The starting design is a 65-residue minibinder that sets two helices and their connecting loop against a heme-binding protein from Cryobacterium. All structures and binding outcomes described here are computed predictions, not laboratory measurements.

Target sequence: MTEQQPYAVVGNNDGFELRRYPEHLVAEVITTGPFEDAGNRAFRYLFAYISGENSVRQKVAMTAPVVQAEASTKIAMTAPVVQEAVGGKPGDPGEKGAFRVAFVLPTGLTIETAPQPTSPQVRLRSIPGSLTAAVRYRGRWDEAGYARHLELLRGAIAASGFTAWGEPRFARFDPPFMPSFLRRNEVLLDIVPTEAETRP

Starting binder: NAMEAELQQILEDYAKYRELLHIFMPKAGEDDASDKTKADFDAYMRLIDAKQRRALQEVEDKYLQ

This is the structural model for those sequences.
């Protein structure tokens, strides 16, 4: 059974679902090239990591000294695969397609306890908990579709009294039996209430 | 038995890895996918197959001395 990234639905606004994501850990790769090929470029590194190209620091702690040993292990996959642009100017797509492609790792792993990647291409990153606006859509997940739904999402967020922050993310869901035109896609943006109090 | 359980787990894991490849490369299954995309997908599928064969062999070697 594939684990799902946990979140709580805390509201439904016109045009998006309001979610609270807990702090979580991802394994990620940064790739360059077209938006639609980022997953292709990232697959072998992330697959290698989850299928055993890692080391696990173990502590054997009883009344004896702490012993650290390395072992590799397989890591359960969670859906979705998450992709976001990096390295671009604010408001630009990443400069000619620099993208971070990430897996969300199972709950309970931290940057200190997770198996460490053996490939320099794979990096672990801890993501703070967030309030997040999400829009789900079906169909093609090309760059034009992503851009259109991102624009709709930004408009809905602004109309609802929230301010978006950080980079938008594209999440893919593709059950093996689903025709490609029925695939589920999500666009996500972290948000805060627009009228957050501040001290003068 | 222990060997059967380990073999079953490997089969289940590798079925999930193939599902994952489809999520990473959704365009590979479309009629208008480029030759490069189809070739890359096939190469990844062969990589998954090879790792599965090795994993199964390691379990058999462990139990069938």
């Amino acid at each position: 059974m594939t684990e799902q990234q946990p979140y709580a639905v805390v509201g439904n606004n016109d045009g998006f679902e309001l979610r609270r994501y807990p702090e979580h850990l991802v394994a990620e790769v940064i790739t360059t090239g077209p938006f639609e090929d980022a997953g292709n470029r990232a697959f072998r590194y992330l697959f290698a990591y989850i299928s055993g190209e890692n080391s696990v620091r173990q502590k054997v702690a009883m009344t004896a000294p702490v012993v650290q040993a390395e072992a590799s292990t397989k890591i359960a996959m969670t859906a979705p695969v998450v992709q976001e642009a990096v390295g671009g100017k604010p408001g630009d797509p990443g400069e000619k397609g620099a993208f971070r492609v990430a897996f969300v790792l199972p709950t309970g792993l931290t940057i200190e306890t997770a198996p460490q990647p053996t490939s320099p291409q794979v990096r672990l990153r801890s993501i703070p908990g967030s309030l997040t606006a999400a829009v789900r859509y079906r169909g093609r997940w090309d760059e034009a579709g992503y851009a259109r739904h991102l624009e709709l999402l930004r408009g809905a967020i602004a109309a609802s009294g929230f301010t978006a922050w950080g980079e938008p993310r594209f999440a893919r869901f593709d059950p093996p039996f689903m025709p490609s035109f029925l695939r589920r896609n999500e666009v996500l943006l972290d948000i805060v209430p627009t009228e957050a109090e501040t001290r003068p | 038995n222990a060997m059967e359980a380990e073999l079953q787990q490997i089969l289940e894991d590798y079925a999930k890895y193939r599902e994952l490849l489809h999520i990473f490369m959704p365009k590979a299954g479309e009629d208008d996918a480029s030759d490069k995309t189809k070739a890359d997908f096939d190469a990844y599928m062969r990589l998954i197959d090879a790792k599965q064969r090795r994993a199964l062999q390691e379990v058999e070697d462990k139990y069938l001395q």

On the binder's first helix, F24 sits among target F43, L46, V81, V101 and F103, with binder L20 and L21 alongside. Binder Y17 lies against target F47, I50 and S51, and the backbone of binder I23 hydrogen-bonds to target R172. The loop passes target W141, and the second helix follows the target from N40 to S51. This design is the first lead, and every mutation is made in the binder.

## Trial 1: Position 40

With D40→P, the modelled interface deteriorates sharply. The aspartate hydrogen-bonds to target N40, whereas the mutant cannot be placed reliably. Proline removes that polar group and probably distorts the second helix.

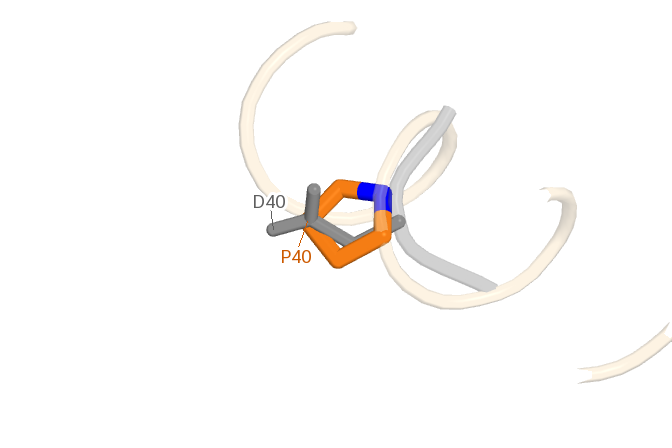
D40→P with the old binder overlaid on the new pose; close-ups show old side chains in gray, new ones in orange and any target residues in blue. These views use one predicted model apiece and draw its polar contacts as dashes; the discussion ignores those that don't recur across predictions.

## Trial 2: Positions 17, 25, 40 and 47

Y17→I, M25→S, D40→L and L47→F enter together, and the modelled interface deteriorates severely. In the current lead, Y17 and L47 touch target F47, while M25 and D40 meet target N40. No dependable pose emerges, and the loss cannot be assigned to one mutation.

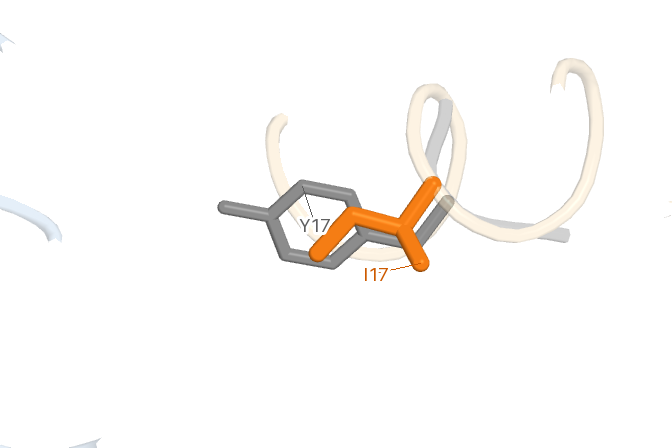
Y17→I, with the old binder overlaid on the new pose.

## Trial 3: Positions 5, 17, 24 and 30

Combining A5→D, Y17→L, F24→L and E30→G makes the modelled interface far worse, leaving the binder's placement uncertain. A5 and E30 have little contact to lose, so shrinking the aromatics that cover target F43 and F47 is the likelier cause.

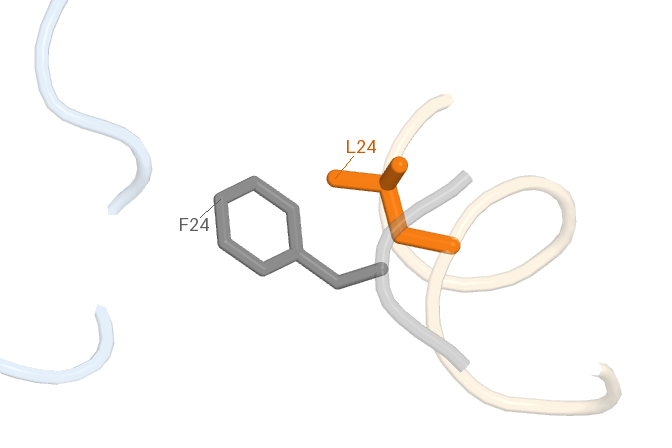
F24→L, with the old binder superimposed on the new pose.

## Trial 4: Positions 29 and 44

With G29→L and Y44→N, the modelled interface improves. Position 29 has no steady contact before or after. The asparagine still touches target F43 but gives up the tyrosine's contacts with target N40 and R44. Meanwhile, binder K27, L47 and K51 gain packing against target E36, R44 and S51, respectively, perhaps because a smaller residue lets the helix settle. This becomes the current lead.

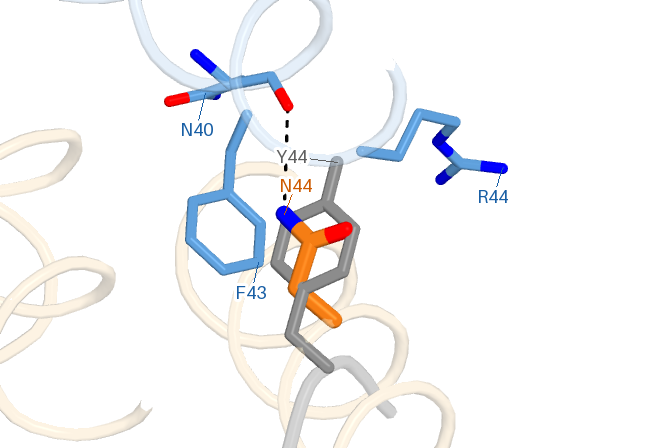
Y44→N beside target N40, F43 and R44.

## Trial 5: Position 17

Y17→R alone causes a large deterioration in the modelled interface. The tyrosine rests on target F47, I50 and S51, and the arginine variant finds no convincing pose. A flexible, charged side chain probably suits this largely nonpolar patch poorly.

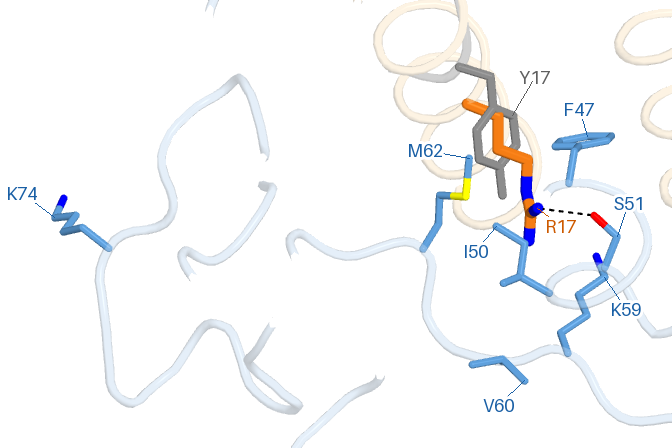
Y17→R with target residues including F47, I50 and S51.

## Trial 6: Positions 14, 27, 44 and 47

After Y14→Q, K27→E, N44→S and L47→E, the modelled interface deteriorates badly. With no trustworthy pose, the cause is conjecture: glutamate at 27 may repel target E36, while glutamate at 47 replaces a nonpolar contact with target F47.

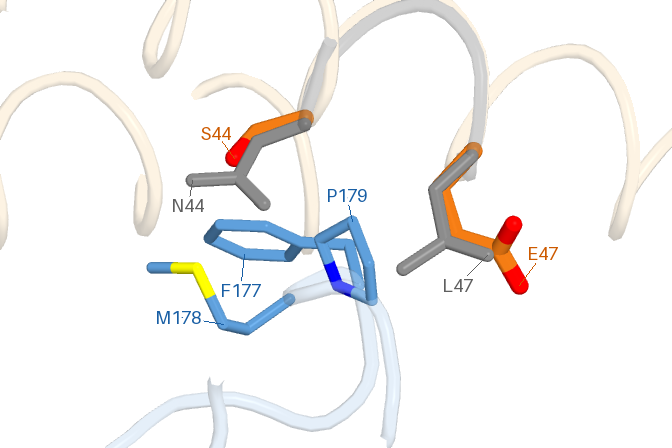
L47→E and N44→S in an overlay on the new pose, with target F177, M178 and P179.

## Trial 7: Position 25

M25→S by itself improves the modelled interface. Methionine only rests against target N40, whereas the small, polar serine also hydrogen-bonds to it. The backbones of binder F24 and T37 gain bonds to target R172 and N40, respectively, suggesting a closer fit. S25 joins the current lead, although it was part of the losing set in trial 2: a group result can hide a useful mutation.

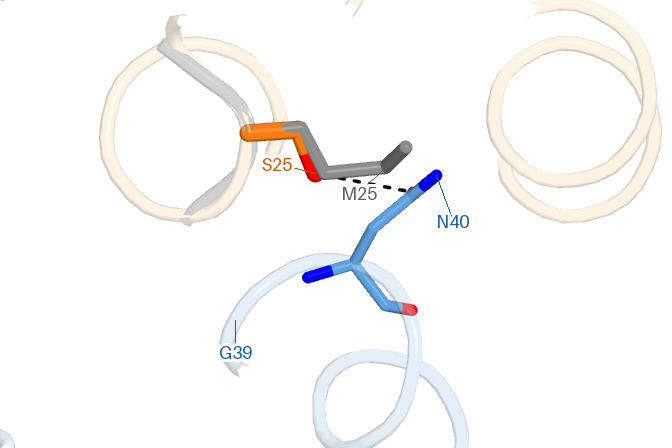
M25→S beside target G39 and N40.

## Trial 8: Positions 25 and 44

The reversions S25→M and N44→Y make the modelled interface deteriorate steeply. In the current lead, S25 and N44 both hydrogen-bond to target N40; with the larger pair, no pose is credible. This variant differs from the trial 4 design only at 44, which supports asparagine there, at least when L29 is present.

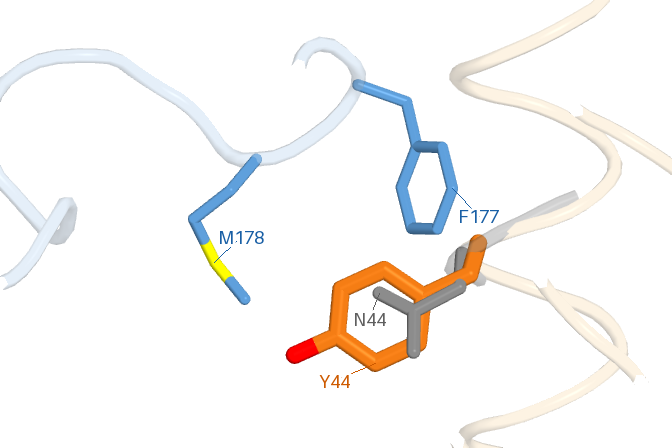
N44→Y in an overlay on the new pose, with target F177 and M178.

## Trial 9: Positions 17 and 21

Pairing Y17→R with L21→Y leaves the modelled interface much worse, with no settled placement. Losing the ring against target F47 may be enough, as in trial 5. Whether tyrosine could replace binder L21 against target F43 remains open.

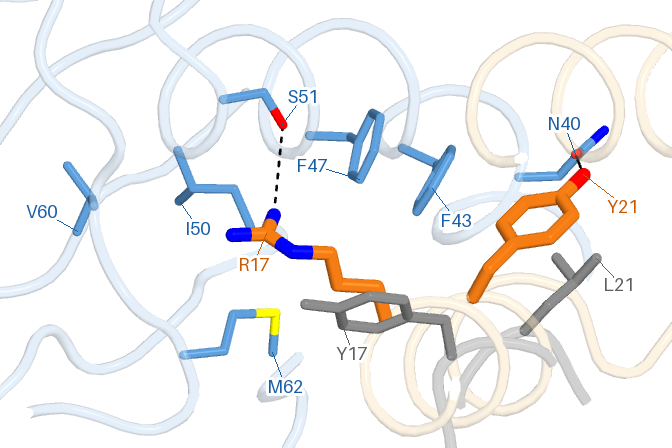
Y17→R and L21→Y with target residues including F43, F47 and I50.

## Trial 10: Position 19

E19→Q leaves the modelled interface essentially unchanged. Glutamate touches target P175 and glutamine has no steady partner, so that contact appears dispensable. The current lead keeps E19.

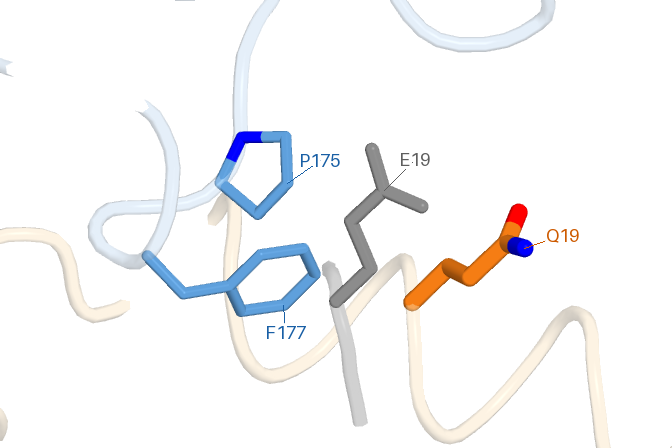
E19→Q near target P175 and F177.

## Trial 11: Positions 22 and 26

With H22→T and P26→I, the modelled interface deteriorates. Histidine lies against target P175 and P176, which threonine only grazes. Isoleucine keeps proline's contacts with target W141 and R172, but binder F24 loses its backbone bond to target R172. Reduced packing, a looser loop or both could be responsible.

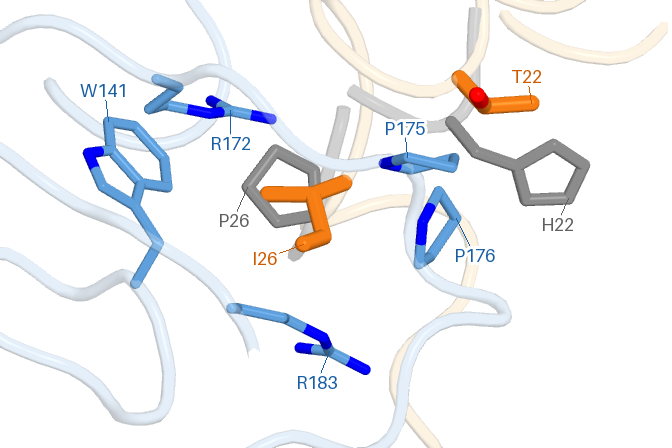
P26→I and H22→T with target W141, R172, P175 and P176.

## Trial 12: Positions 16 and 27

Under K16→Q and K27→N, the modelled interface holds level. Q16 gains contacts with target M1 and M77, while N27 exchanges lysine's salt bridge to target E36 for a hydrogen bond to the target W141 backbone. Gains and losses may cancel, and the pair is not kept.

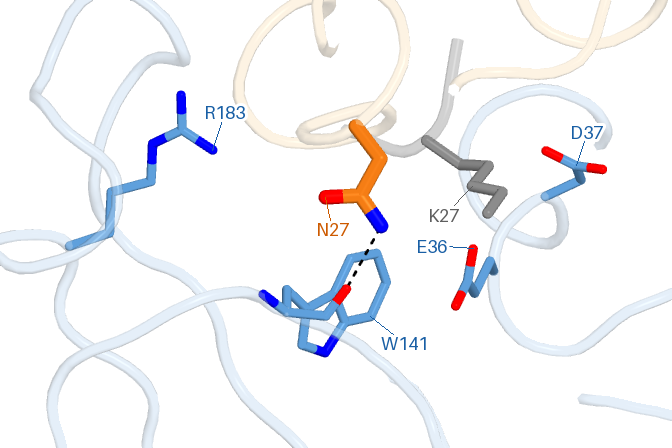
K27→N with target E36, D37, W141 and R183.

## Trial 13: Positions 19, 27, 30 and 43

E19→Q, K27→N, E30→Y and A43→E together improve the modelled interface. The loop gives up salt bridges to target E36 and R140. Instead, N27 hydrogen-bonds to target D37 and the E36 backbone, while Y30 lies against target R140 and bonds to the W141 backbone. Binder Q19 and E43 only brush the target, and binder N44 gains a bond to target R44.

Y30 is a plausible contributor, since aromatic rings pack well against arginine, but its effect is not isolated. All four mutations pass into the current lead.

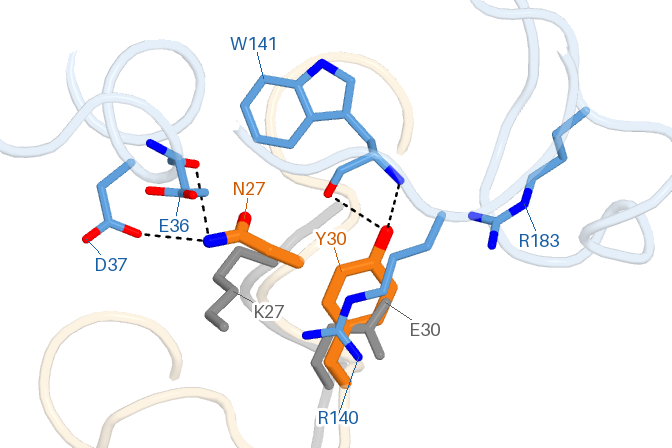
K27→N and E30→Y with target E36, D37, R140 and W141.

## Trial 14: Positions 23 and 48

I23→V with I48→M brings a severe deterioration of the modelled interface and no reliable pose. I23 nestles among target T78, V81 and R172 through P175, while I48 covers target F43 and F47. Both replacements remain hydrophobic, so shape probably matters at one or both sites.

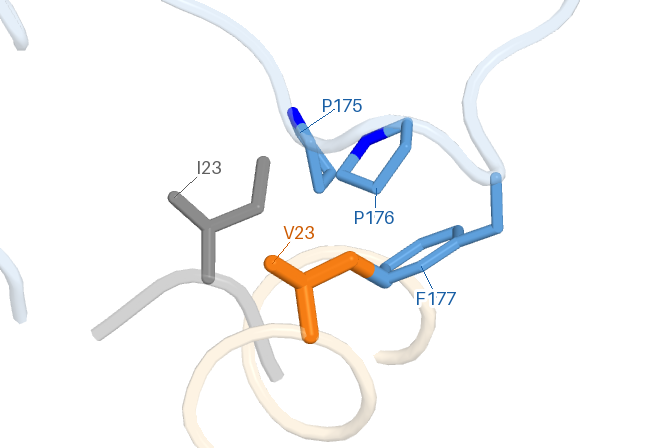
I23→V in an overlay on the new pose, with target P175, P176 and F177.

## Trial 15: Positions 19, 26, 43 and 51

With Q19→L, P26→L, E43→T and K51→M, the modelled interface deteriorates greatly. L19 gains contact with target P175, but L26 loses target P176, T43 has no steady partner, and M51 lacks lysine's bond to target S51. Bonds to target D37 and R44 also disappear. Binder K36 and D40 now sit near the like charges of target R41 and D37, which may add repulsion.

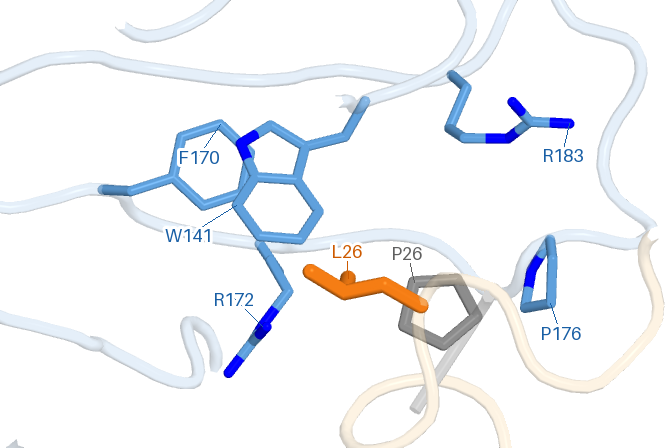
P26→L with target residues including W141, R172 and P176.

## Trial 16: Positions 27 and 37

N27→K and T37→Q make little difference to the modelled interface. Lysine loses asparagine's bonds to target E36 and D37 and approaches the positive target R140, while glutamine preserves threonine's bond to target D37. Gains elsewhere, including a salt bridge from binder K51 to target E53, may compensate. The current lead stands.

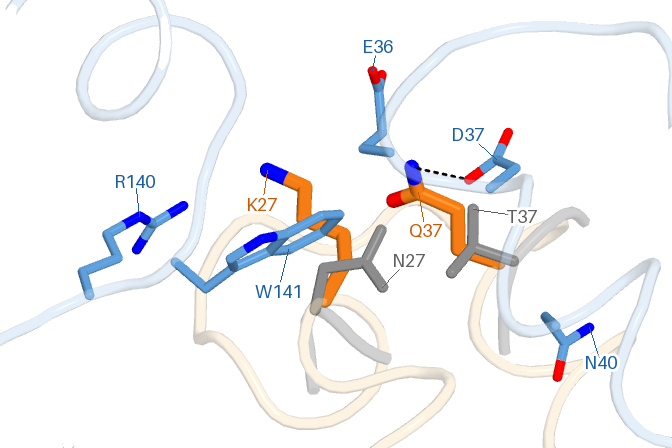
N27→K and T37→Q with target E36, D37, N40 and R140.

## Trial 17: Positions 16 and 23

Following K16→E and I23→P, the modelled interface deteriorates drastically, and the binder has no well-defined position. K16 has no steady contact, so suspicion falls on proline, which removes isoleucine's packing and may bend the backbone that bonds to target R172.

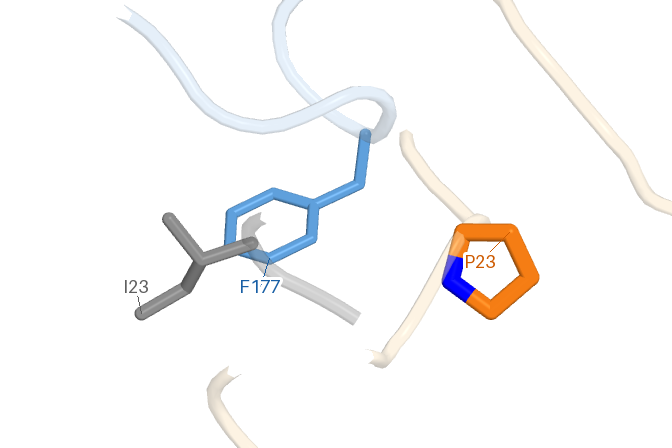
I23→P in an overlay on the new pose, with target F177.

## Trial 18: Position 47

With L47→Y, the modelled interface stays about the same. Tyrosine keeps leucine's contact with target R44 and adds target F47, but binder N44 and K51 lose their bonds to target R44 and S51. The exchange appears even, and L47 stays.

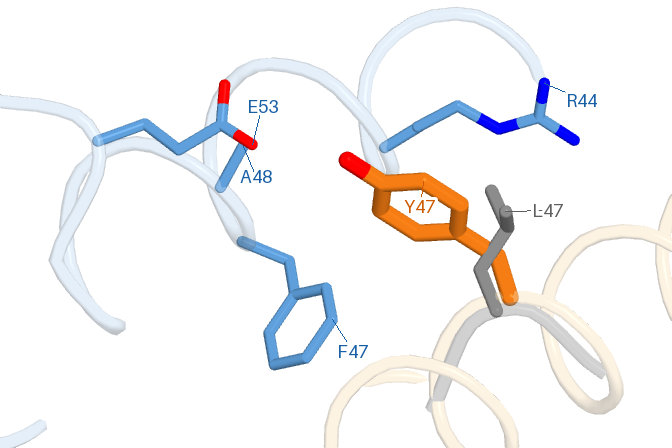
L47→Y with target R44, F47, A48 and E53.

## The resulting design

The best design comes from trial 13, and its modelled interface is far better than the starting one. It carries E19→Q, M25→S, K27→N, G29→L, E30→Y, A43→E and Y44→N.

Final binder: NAMEAELQQILEDYAKYRQLLHIFSPNALYDDASDKTKADFDENMRLIDAKQRRALQEVEDKYLQ

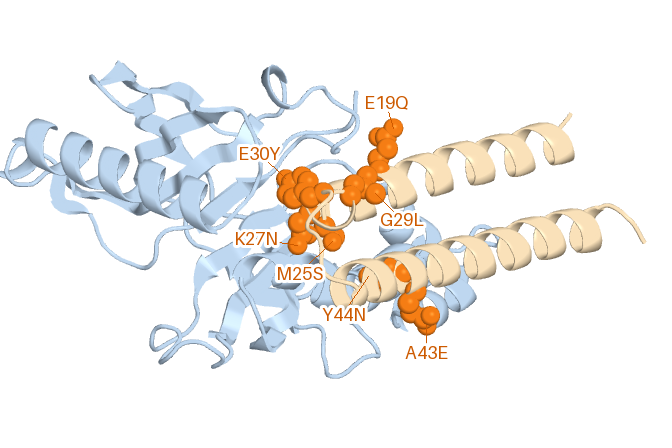
The final complex, with the target pale blue, the binder pale orange and side chains that differ from the start as orange spheres.

## What this target wants

The predictions favor keeping the binder's hydrophobic face: aromatic Y17 against target F47 and I50, F24 in the pocket by target F43, and aliphatic L20, L21, I23 and I48 around them. Of these, only Y17 is tested alone.

Around that face, they favor small hydrogen-bonding residues at binder positions 25 and 44, near target N40. The best model also has H22 and P26 against the target's loops, Y30 by target R140 and W141, and K51 bonded to target S51. Binder positions 19, 27 and 47 tolerate some variation.

The predictions disfavor arginine at binder position 17 and proline at 40. With less certainty, because the mutations come in groups, they also argue against shrinking F24, reshaping I23 or replacing P26 with a branched hydrophobic side chain.